Substitutions in a minibinder designed against a bacterial phospholipid:diacylglycerol acyltransferase

The target is a bacterial phospholipid:diacylglycerol acyltransferase, or possibly one domain of it.

Target sequence: MPISKSTNWGRKEKMITYTESLRGVSHYSLDGFCEGWQQPLTPLQLRSILKHSTYRILAMDTEHTRIVGIITALSDKIHWAFIPYLEVIPAYQKQGIGKRLMELMIEKTKGIVCIDLTCDTEMQAFYEQFGMVASHGMILRRYMDEK

Starting binder sequence: SDEEEMDAIEEEIYPVLEEKNKEELKKGKSPGIVKKMAKAIFAYIDLEIRKIKNAKEMRELLEMVKGKTVKELMELALENAPEEKKEEYKKLIN

Modelled complex:
């Protein structure tokens, strides 16, 4: 349901647009993502990941001067899709952007049989709102075995 | 297609800009200053790319980038900067 926008006189709401294109998205525009991760990606690595992912959606603020959110999916386009990245930079969190990115990716992957991801425990309730269910998986994280 | 050609040309622009950054470092400019200038120039170029409608215009942008110095590109970034960035960019040009 679209949220009623506005009777907030004197406050300018940020306009967030969504694009699947990397047109005009240099690695310098991706600064600020992956902060606090155990294995942070450089902006250049992140751009390469966005480029080579099967699907990507970027959230951009009103001036189109700033990328504020990303989601990617890896897929065979028939049976499986996996969503390894969903991130909204801290200043833009809790404004519905992550939910919107997820909704758009679910629509983009419509017709694919299985949509999977992994997430931290505190994020499970977020993903359950899209009809996803917790399950079991096997993970290998190369950085967990460094000794 | 024209979209595929535009994408390919855009991918040529980024290495040209990065090579100019390397040349500034070889001239002895502070790495911190070069990084700030690069960020400003890429922000300007990203905005210009988003305005482009066809491969011909994208090629014209590539040739402009090739033909301009870092100082000239930084001056363009300053002219097109948000008001809150203008003073910072002026300091970088000096």
């Amino acid at each position: 349901m679209p949220i009623s926008k506005s009777t907030n006189w004197g406050r300018k709401e940020k306009m967030i647009t969504y694009t699947e294109s990397l047109r005009g998205v240099s690695h310098y525009s991706l600064d600020g993502f992956c902060e606090g991760w155990q294995q942070p990606l450089t902006p250049l690595q992140l751009r390469s990941i966005l480029k080579h992912s099967t699907y990507r959606i970027l959230a951009m603020d009103t001036e189109h001067t700033r990328i504020v959110g990303i989601i990617t999916a890896l897929s065979d386009k028939i049976h499986w899709a996996f969503i390894p990245y969903l991130e909204v930079i801290p200043a833009y969190q809790k404004q519905g952007i992550g939910k919107r990115l997820m909704e758009l990716m679910i629509e983009k992957t419509k017709g694919i049989v299985c949509i999977d991801l992994t997430c931290d425990t505190e994020m499970q309730a977020f993903y359950e709102q899209f009809g996803m269910v917790a399950s079991h998986g096997m993970i290998l994280r190369r950085y967990m075995d460094e000794k | 297609s024209d979209e595929e050609e535009m994408d390919a040309i855009e991918e040529e622009i980024y290495p040209v800009l990065e090579e100019k950054n390397k040349e500034e470092l070889k001239k002895g400019k502070s790495p911190g200053i070069v990084k700030k200038m690069a960020k400003a120039i890429f922000a300007y170029i990203d905005l210009e790319i988003r305005k482009i409608k066809n491969a011909k215009e994208m090629r014209e942008l590539l040739e402009m980038v090739k033909g301009k110095t870092v100082k000239e590109l930084m001056e363009l970034a300053l002219e097109n900067a948000p008001e809150e960035k203008k003073e910072e960019y002026k300091k970088l040009i000096n």

All structures and effects on binding described here are computed predictions, not laboratory measurements.

The Glu11Tyr, Glu18Arg and Arg50Leu variant is predicted to bind much worse than the starting design, which is the initial baseline. In the binder's first helix, Glu11 forms salt bridges with target Arg47 and Lys51, and Glu18 hydrogen-bonds to target His27. In its second helix, Arg50 hydrogen-bonds to the backbone of target Gly24 and rests against Met60. The variant has no reliable placement on the target, and the loss cannot be assigned to any one substitution.

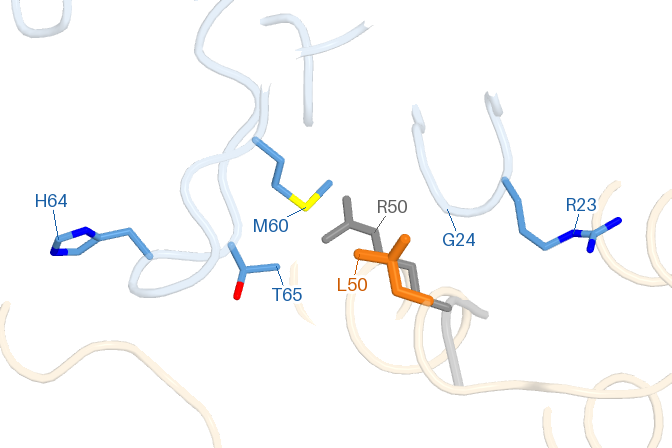
Arg50Leu near target Arg23, Gly24, Met60, His64 and Thr65, with the old side chain in gray, the new one in orange and target residues in blue. Each close-up shows one of several predicted models, with close polar atoms joined by dashes; the text follows the consensus of the predictions, so the two can differ.

Arg50Ile alone is expected to weaken binding. Isoleucine only grazes target Arg23 and Gly24. Being short and nonpolar, it cannot donate arginine's hydrogen bond to the Gly24 backbone and no longer reaches Met60, which probably accounts for the decline.

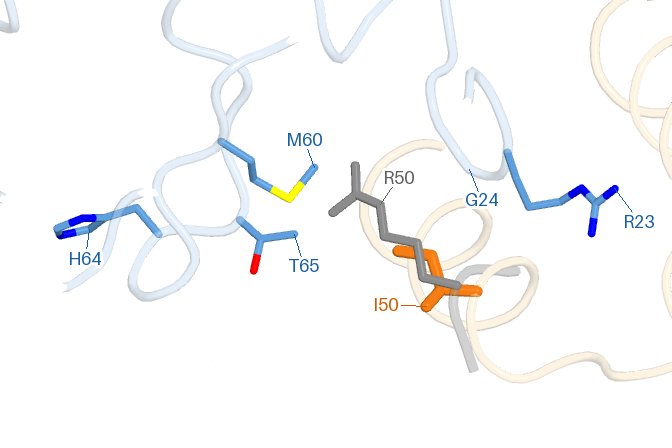
Arg50Ile near target Arg23, Gly24, Met60, His64 and Thr65.

With Glu10Trp and Phe42Trp, predicted binding moves downward. Trp10 hydrogen-bonds to the backbone of target Leu22 and Val25 but gives up glutamate's salt bridge with Arg23. In the second helix, Trp42 keeps phenylalanine's contacts with target Ser26 and Tyr28 but not His27. Although other contacts appear, binder Asp46 loses its hydrogen bonds to Ser26, suggesting that the bulkier rings together shift the fit.

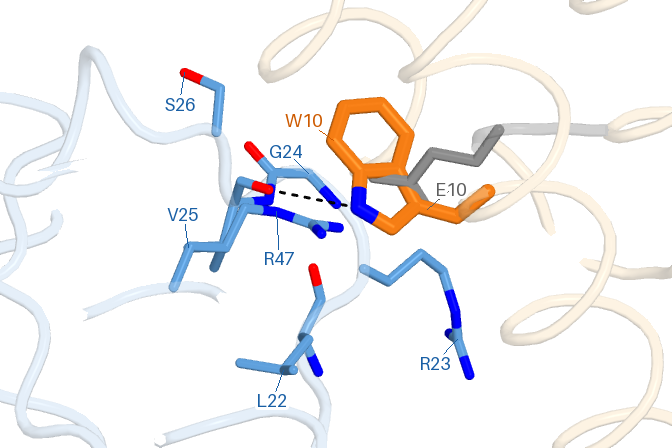
Glu10Trp near target Leu22, Arg23, Gly24, Val25, Ser26 and Arg47.

If Asp46Asn is introduced in the second helix, binding is predicted to be better. Aspartate hydrogen-bonds to the side chain and backbone of target Ser26. Asparagine drops the backbone bond but engages both Ser26 and Ser29, while binder Arg50 slips away from Met60. A neutral amide, able to donate as well as accept hydrogen bonds, may suit these serines better. This variant becomes the baseline.

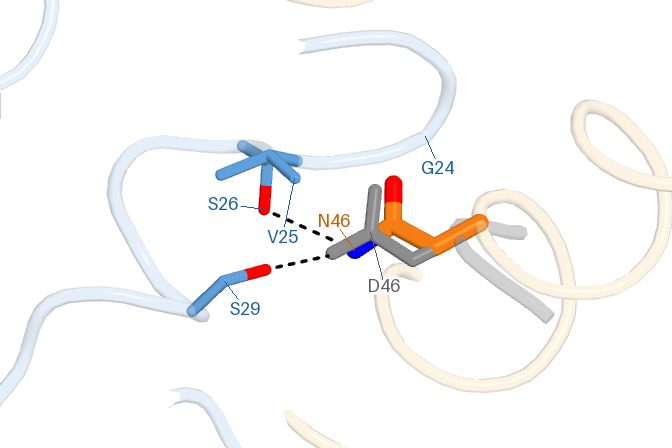
Asp46Asn near target Gly24, Val25, Ser26 and Ser29.

The Glu18Lys and Arg50Lys variant is predicted to bind far worse and cannot be positioned with confidence. Lys18 reverses the charge facing target His27, while Lys50 keeps the charge but lacks the guanidinium group available for bonding to the target Gly24 backbone. Either could be responsible.

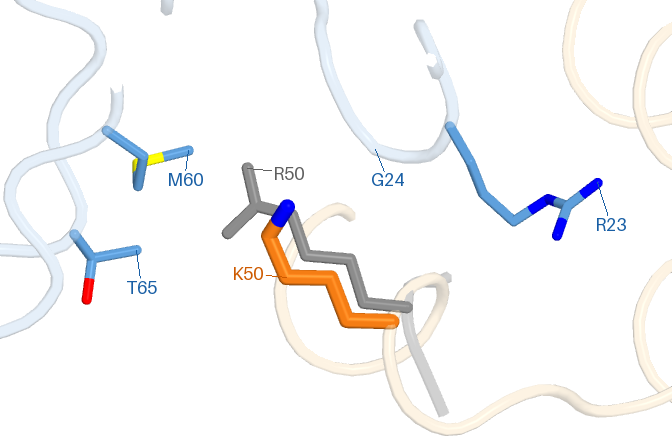
Arg50Lys near target Arg23, Gly24, Met60 and Thr65.

The expectation for Glu18Asp is that it greatly weakens binding. No dependable binding geometry emerges. Aspartate keeps the charge but is one methylene shorter, so it may struggle to reach target His27 in this baseline, though there are no reliable contacts with which to check this.

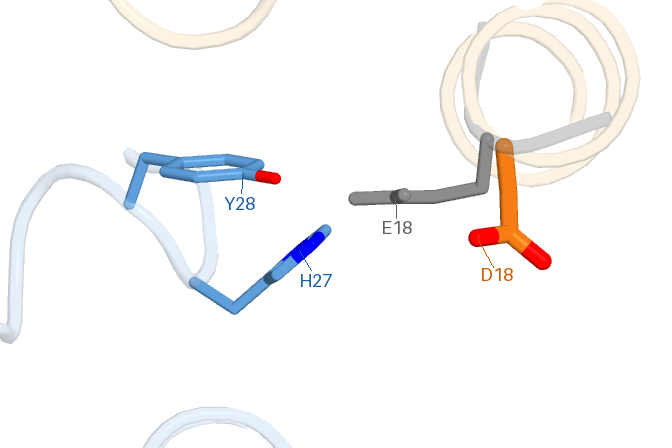
Glu18Asp near target His27 and Tyr28, with the variant laid onto the earlier design's pose.

For Arg50Phe, the predicted direction is steeply downward, and the placement of the binder is again uncertain. A rigid aromatic ring cannot replace arginine's hydrogen bond to the target Gly24 backbone and may crowd that loop.

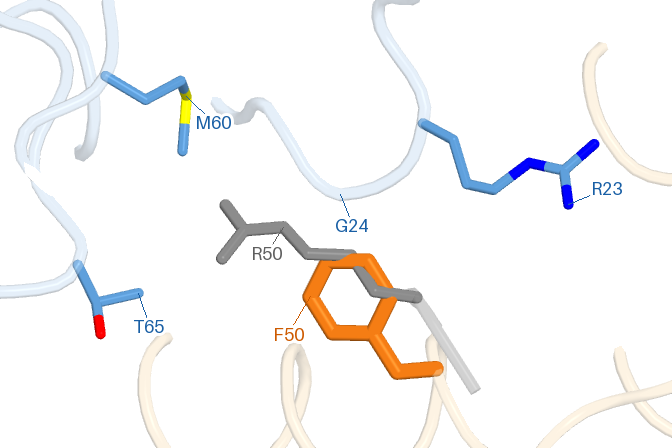
Arg50Phe near target Arg23, Gly24, Met60 and Thr65.

If Tyr14Val and Ala38Gly are made, binding is expected to be much poorer. In the baseline, Tyr14 in the first helix lies against target Ser26 and Arg47, and Ala38 in the second against Tyr28. Both substitutions remove packing surface and favor a helix less, which may explain why no credible complex is obtained.

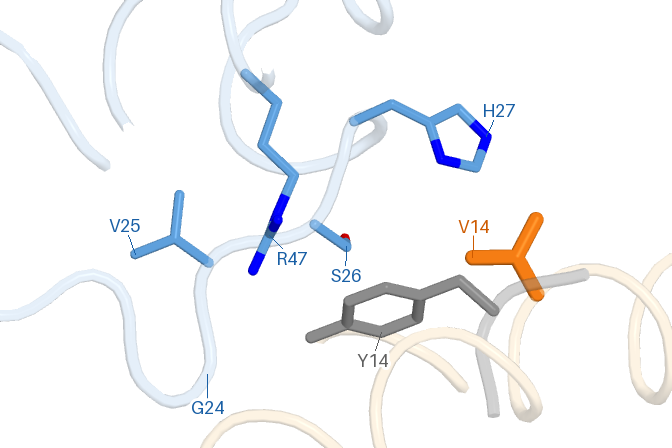
Tyr14Val near target Gly24, Val25, Ser26, His27 and Arg47.

The Ile33Glu and Leu76Glu variant is predicted to bind better. These positions, in the binder's second and fourth helices, make no persistent contact with the target before or after the change, so contacts do not explain the gain. Added negative charge might complement the target's basic residues from a distance. Both substitutions enter the baseline.

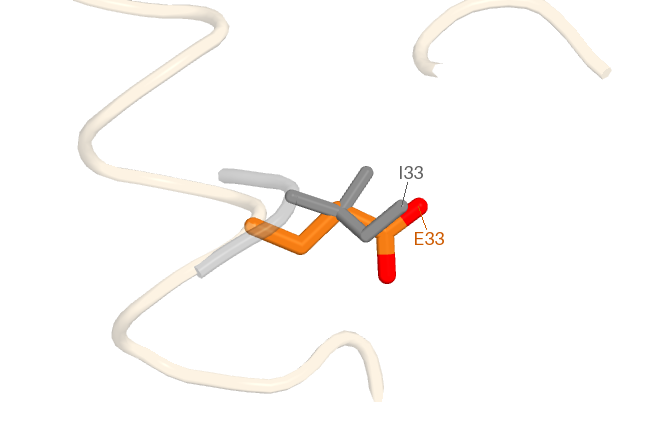
Ile33Glu, with no target residue close enough to be drawn.

Together, Asn46Asp, Arg50Ile and Glu84Asp are expected to weaken binding considerably. Asp46 keeps a hydrogen bond to target Ser26 but loses Ser29. Ile50 gives up the Gly24 backbone bond and the Met60 contact, which arginine has regained in this baseline. In the fifth helix, Asp84 loses a marginal contact with target His64. The result agrees with the earlier single substitutions at positions 46 and 50.

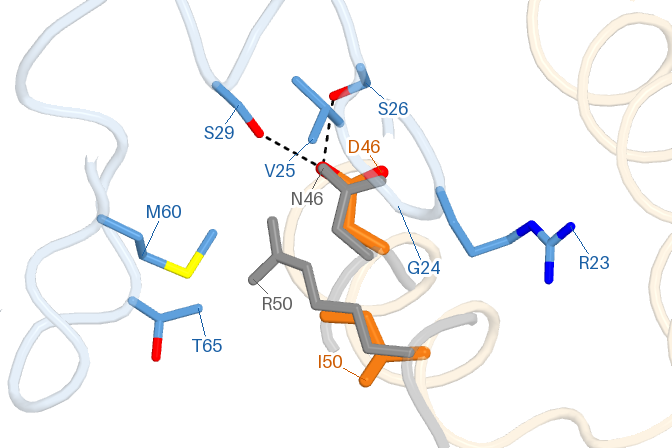
Asn46Asp and Arg50Ile near target Arg23, Gly24, Val25, Ser26, Ser29, Met60 and Thr65.

With Pro15Gln, Glu18Asp and Met37Leu, predicted binding moves upward. Asp18 retains the hydrogen bond to target His27, with less packing, while positions 15 and 37 have no lasting target contact. Binder Glu10 gains a salt bridge with target Arg47 and Tyr14 reaches Val25, although Leu47 leaves target Thr65. Glu18Asp alone fared badly in an earlier baseline, so its effect appears to depend on context. Removing proline may let the first helix settle differently, but no substitution can be credited individually. All three are carried forward.

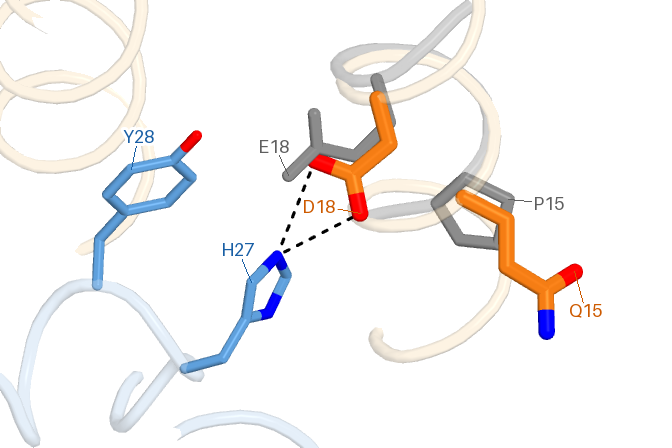
Glu18Asp and Pro15Gln near target His27 and Tyr28.

If Tyr14Phe and Met58Tyr are made, binding is predicted to be far poorer. Phe14 preserves contact with target Val25, Ser26 and Arg47 despite lacking the hydroxyl. In the third helix, Met58 lies along target Arg23, whereas Tyr58 only brushes it, and binder Ile49 also loses touch with Arg23. Looser packing around this arginine is a plausible cause, though a role for the hydroxyl is not excluded.

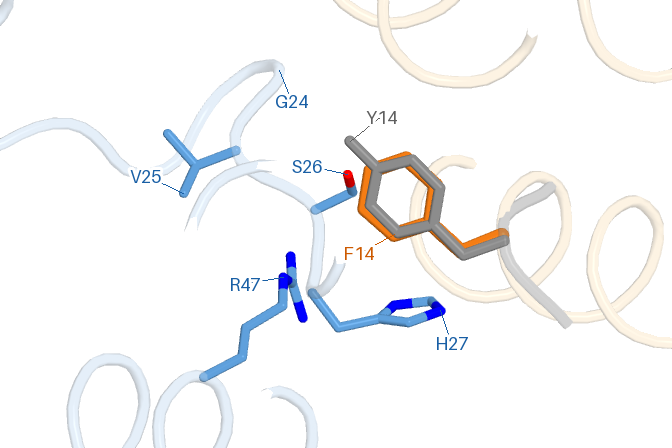
Tyr14Phe near target Gly24, Val25, Ser26, His27 and Arg47.

The Asn46Phe variant is predicted to bind much worse. The ring stays against target Gly24 and reaches Met60 and Thr65, but the hydrogen bonds to Ser26 and Ser29 disappear. New nonpolar contact apparently does not compensate for leaving the serines without this partner.

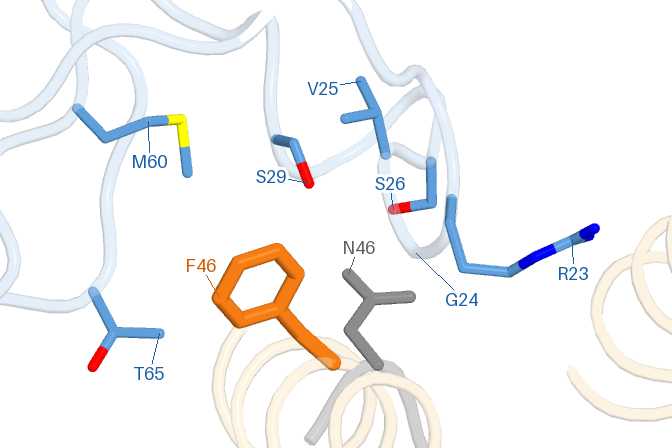
Asn46Phe near target Arg23, Gly24, Val25, Ser26, Ser29, Met60 and Thr65.

The combination of Tyr14His, Gln15Pro and Phe42His is expected to weaken binding. His14 touches target Ser26 but no longer Val25 or Arg47. His42 hydrogen-bonds to Ser26 and keeps Tyr28 but loses His27. The restored proline has no stable target contact, and the salt bridge from binder Glu10 to Arg47 is lost. The smaller, more polar rings probably cover the target less well, although proline may contribute.

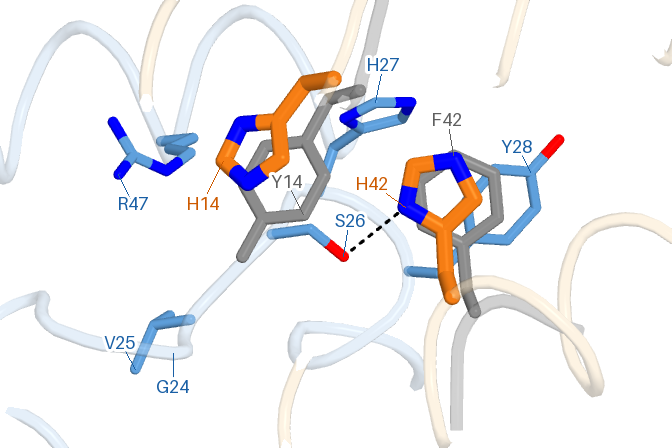
Tyr14His and Phe42His near target Gly24, Val25, Ser26, His27, Tyr28 and Arg47.

For Asp18Leu, the predicted trend is downward. Leucine cannot hydrogen-bond to target His27 and only skims it. Binder Glu10 also loses target Arg47, and Tyr14 loses Val25, suggesting that the polar link at position 18 helps to seat the first helix.

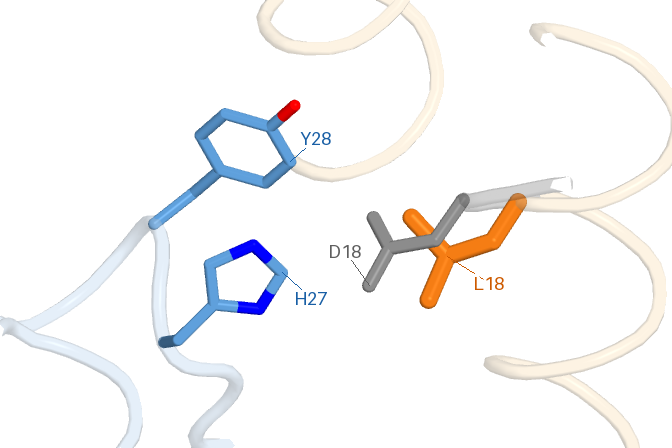
Asp18Leu near target His27 and Tyr28.

If Glu3Ser and Phe42Tyr are made, binding is expected to be much poorer. Ser3, at the start of the first helix, forfeits the salt bridge with target Arg23, while Tyr42 keeps the contacts with Ser26, His27 and Tyr28. Further salt bridges, from binder Glu10 to Arg47 and Glu11 to Lys51, vanish, as does the Tyr14 contact with Val25. Weaker charge pairing could explain the decline, but the added hydroxyl is not tested separately.

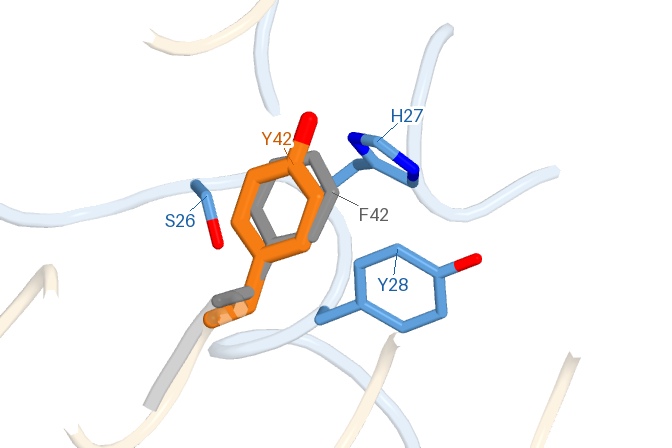
Phe42Tyr near target Ser26, His27 and Tyr28.

The best design overall carries Pro15Gln, Glu18Asp, Ile33Glu, Met37Leu, Asp46Asn and Leu76Glu. It is predicted to bind far better than the starting design, with a confidently modelled interface.

Final binder sequence: SDEEEMDAIEEEIYQVLDEKNKEELKKGKSPGEVKKLAKAIFAYINLEIRKIKNAKEMRELLEMVKGKTVKELMEEALENAPEEKKEEYKKLIN

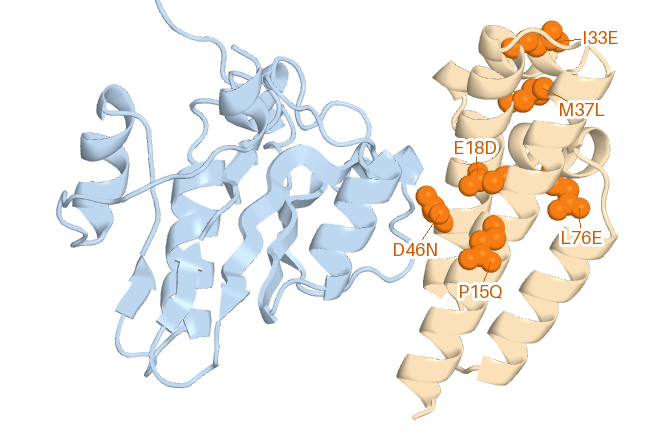
The whole final complex, with the target in pale blue, the binder in pale orange and side chains that differ from the start as orange spheres.

The predictions favor a binder that grips the target from Arg23 to Ser29 and meets its basic residues with acids. On the first helix, Glu3, Asp7 and Glu10 pair with target Arg23, Glu10 and Glu11 with Arg47, and Glu11 with Lys51. Binder Met6, Ile49 and Met58 add nonpolar packing around Arg23, and Lys39 pairs with target Asp31. Tyr14 and Phe42 provide aromatic cover from target Val25 to Tyr28, helped by Ala38, although substitutions at these three positions are only tested in combinations.

The favored polar side chains are asparagine at 46 for target Ser26 and Ser29, arginine at 50 for the Gly24 backbone, and an acid at 18 for His27, with the preferred length apparently depending on the surrounding sequence. The predictions argue against hydrophobic replacements at these three positions and, less directly, against removing acids from the first helix or altering the aromatic rings. They also favor examining positions away from the interface, since the glutamates at 33 and 76 together improve modelled binding without steady contact with the target.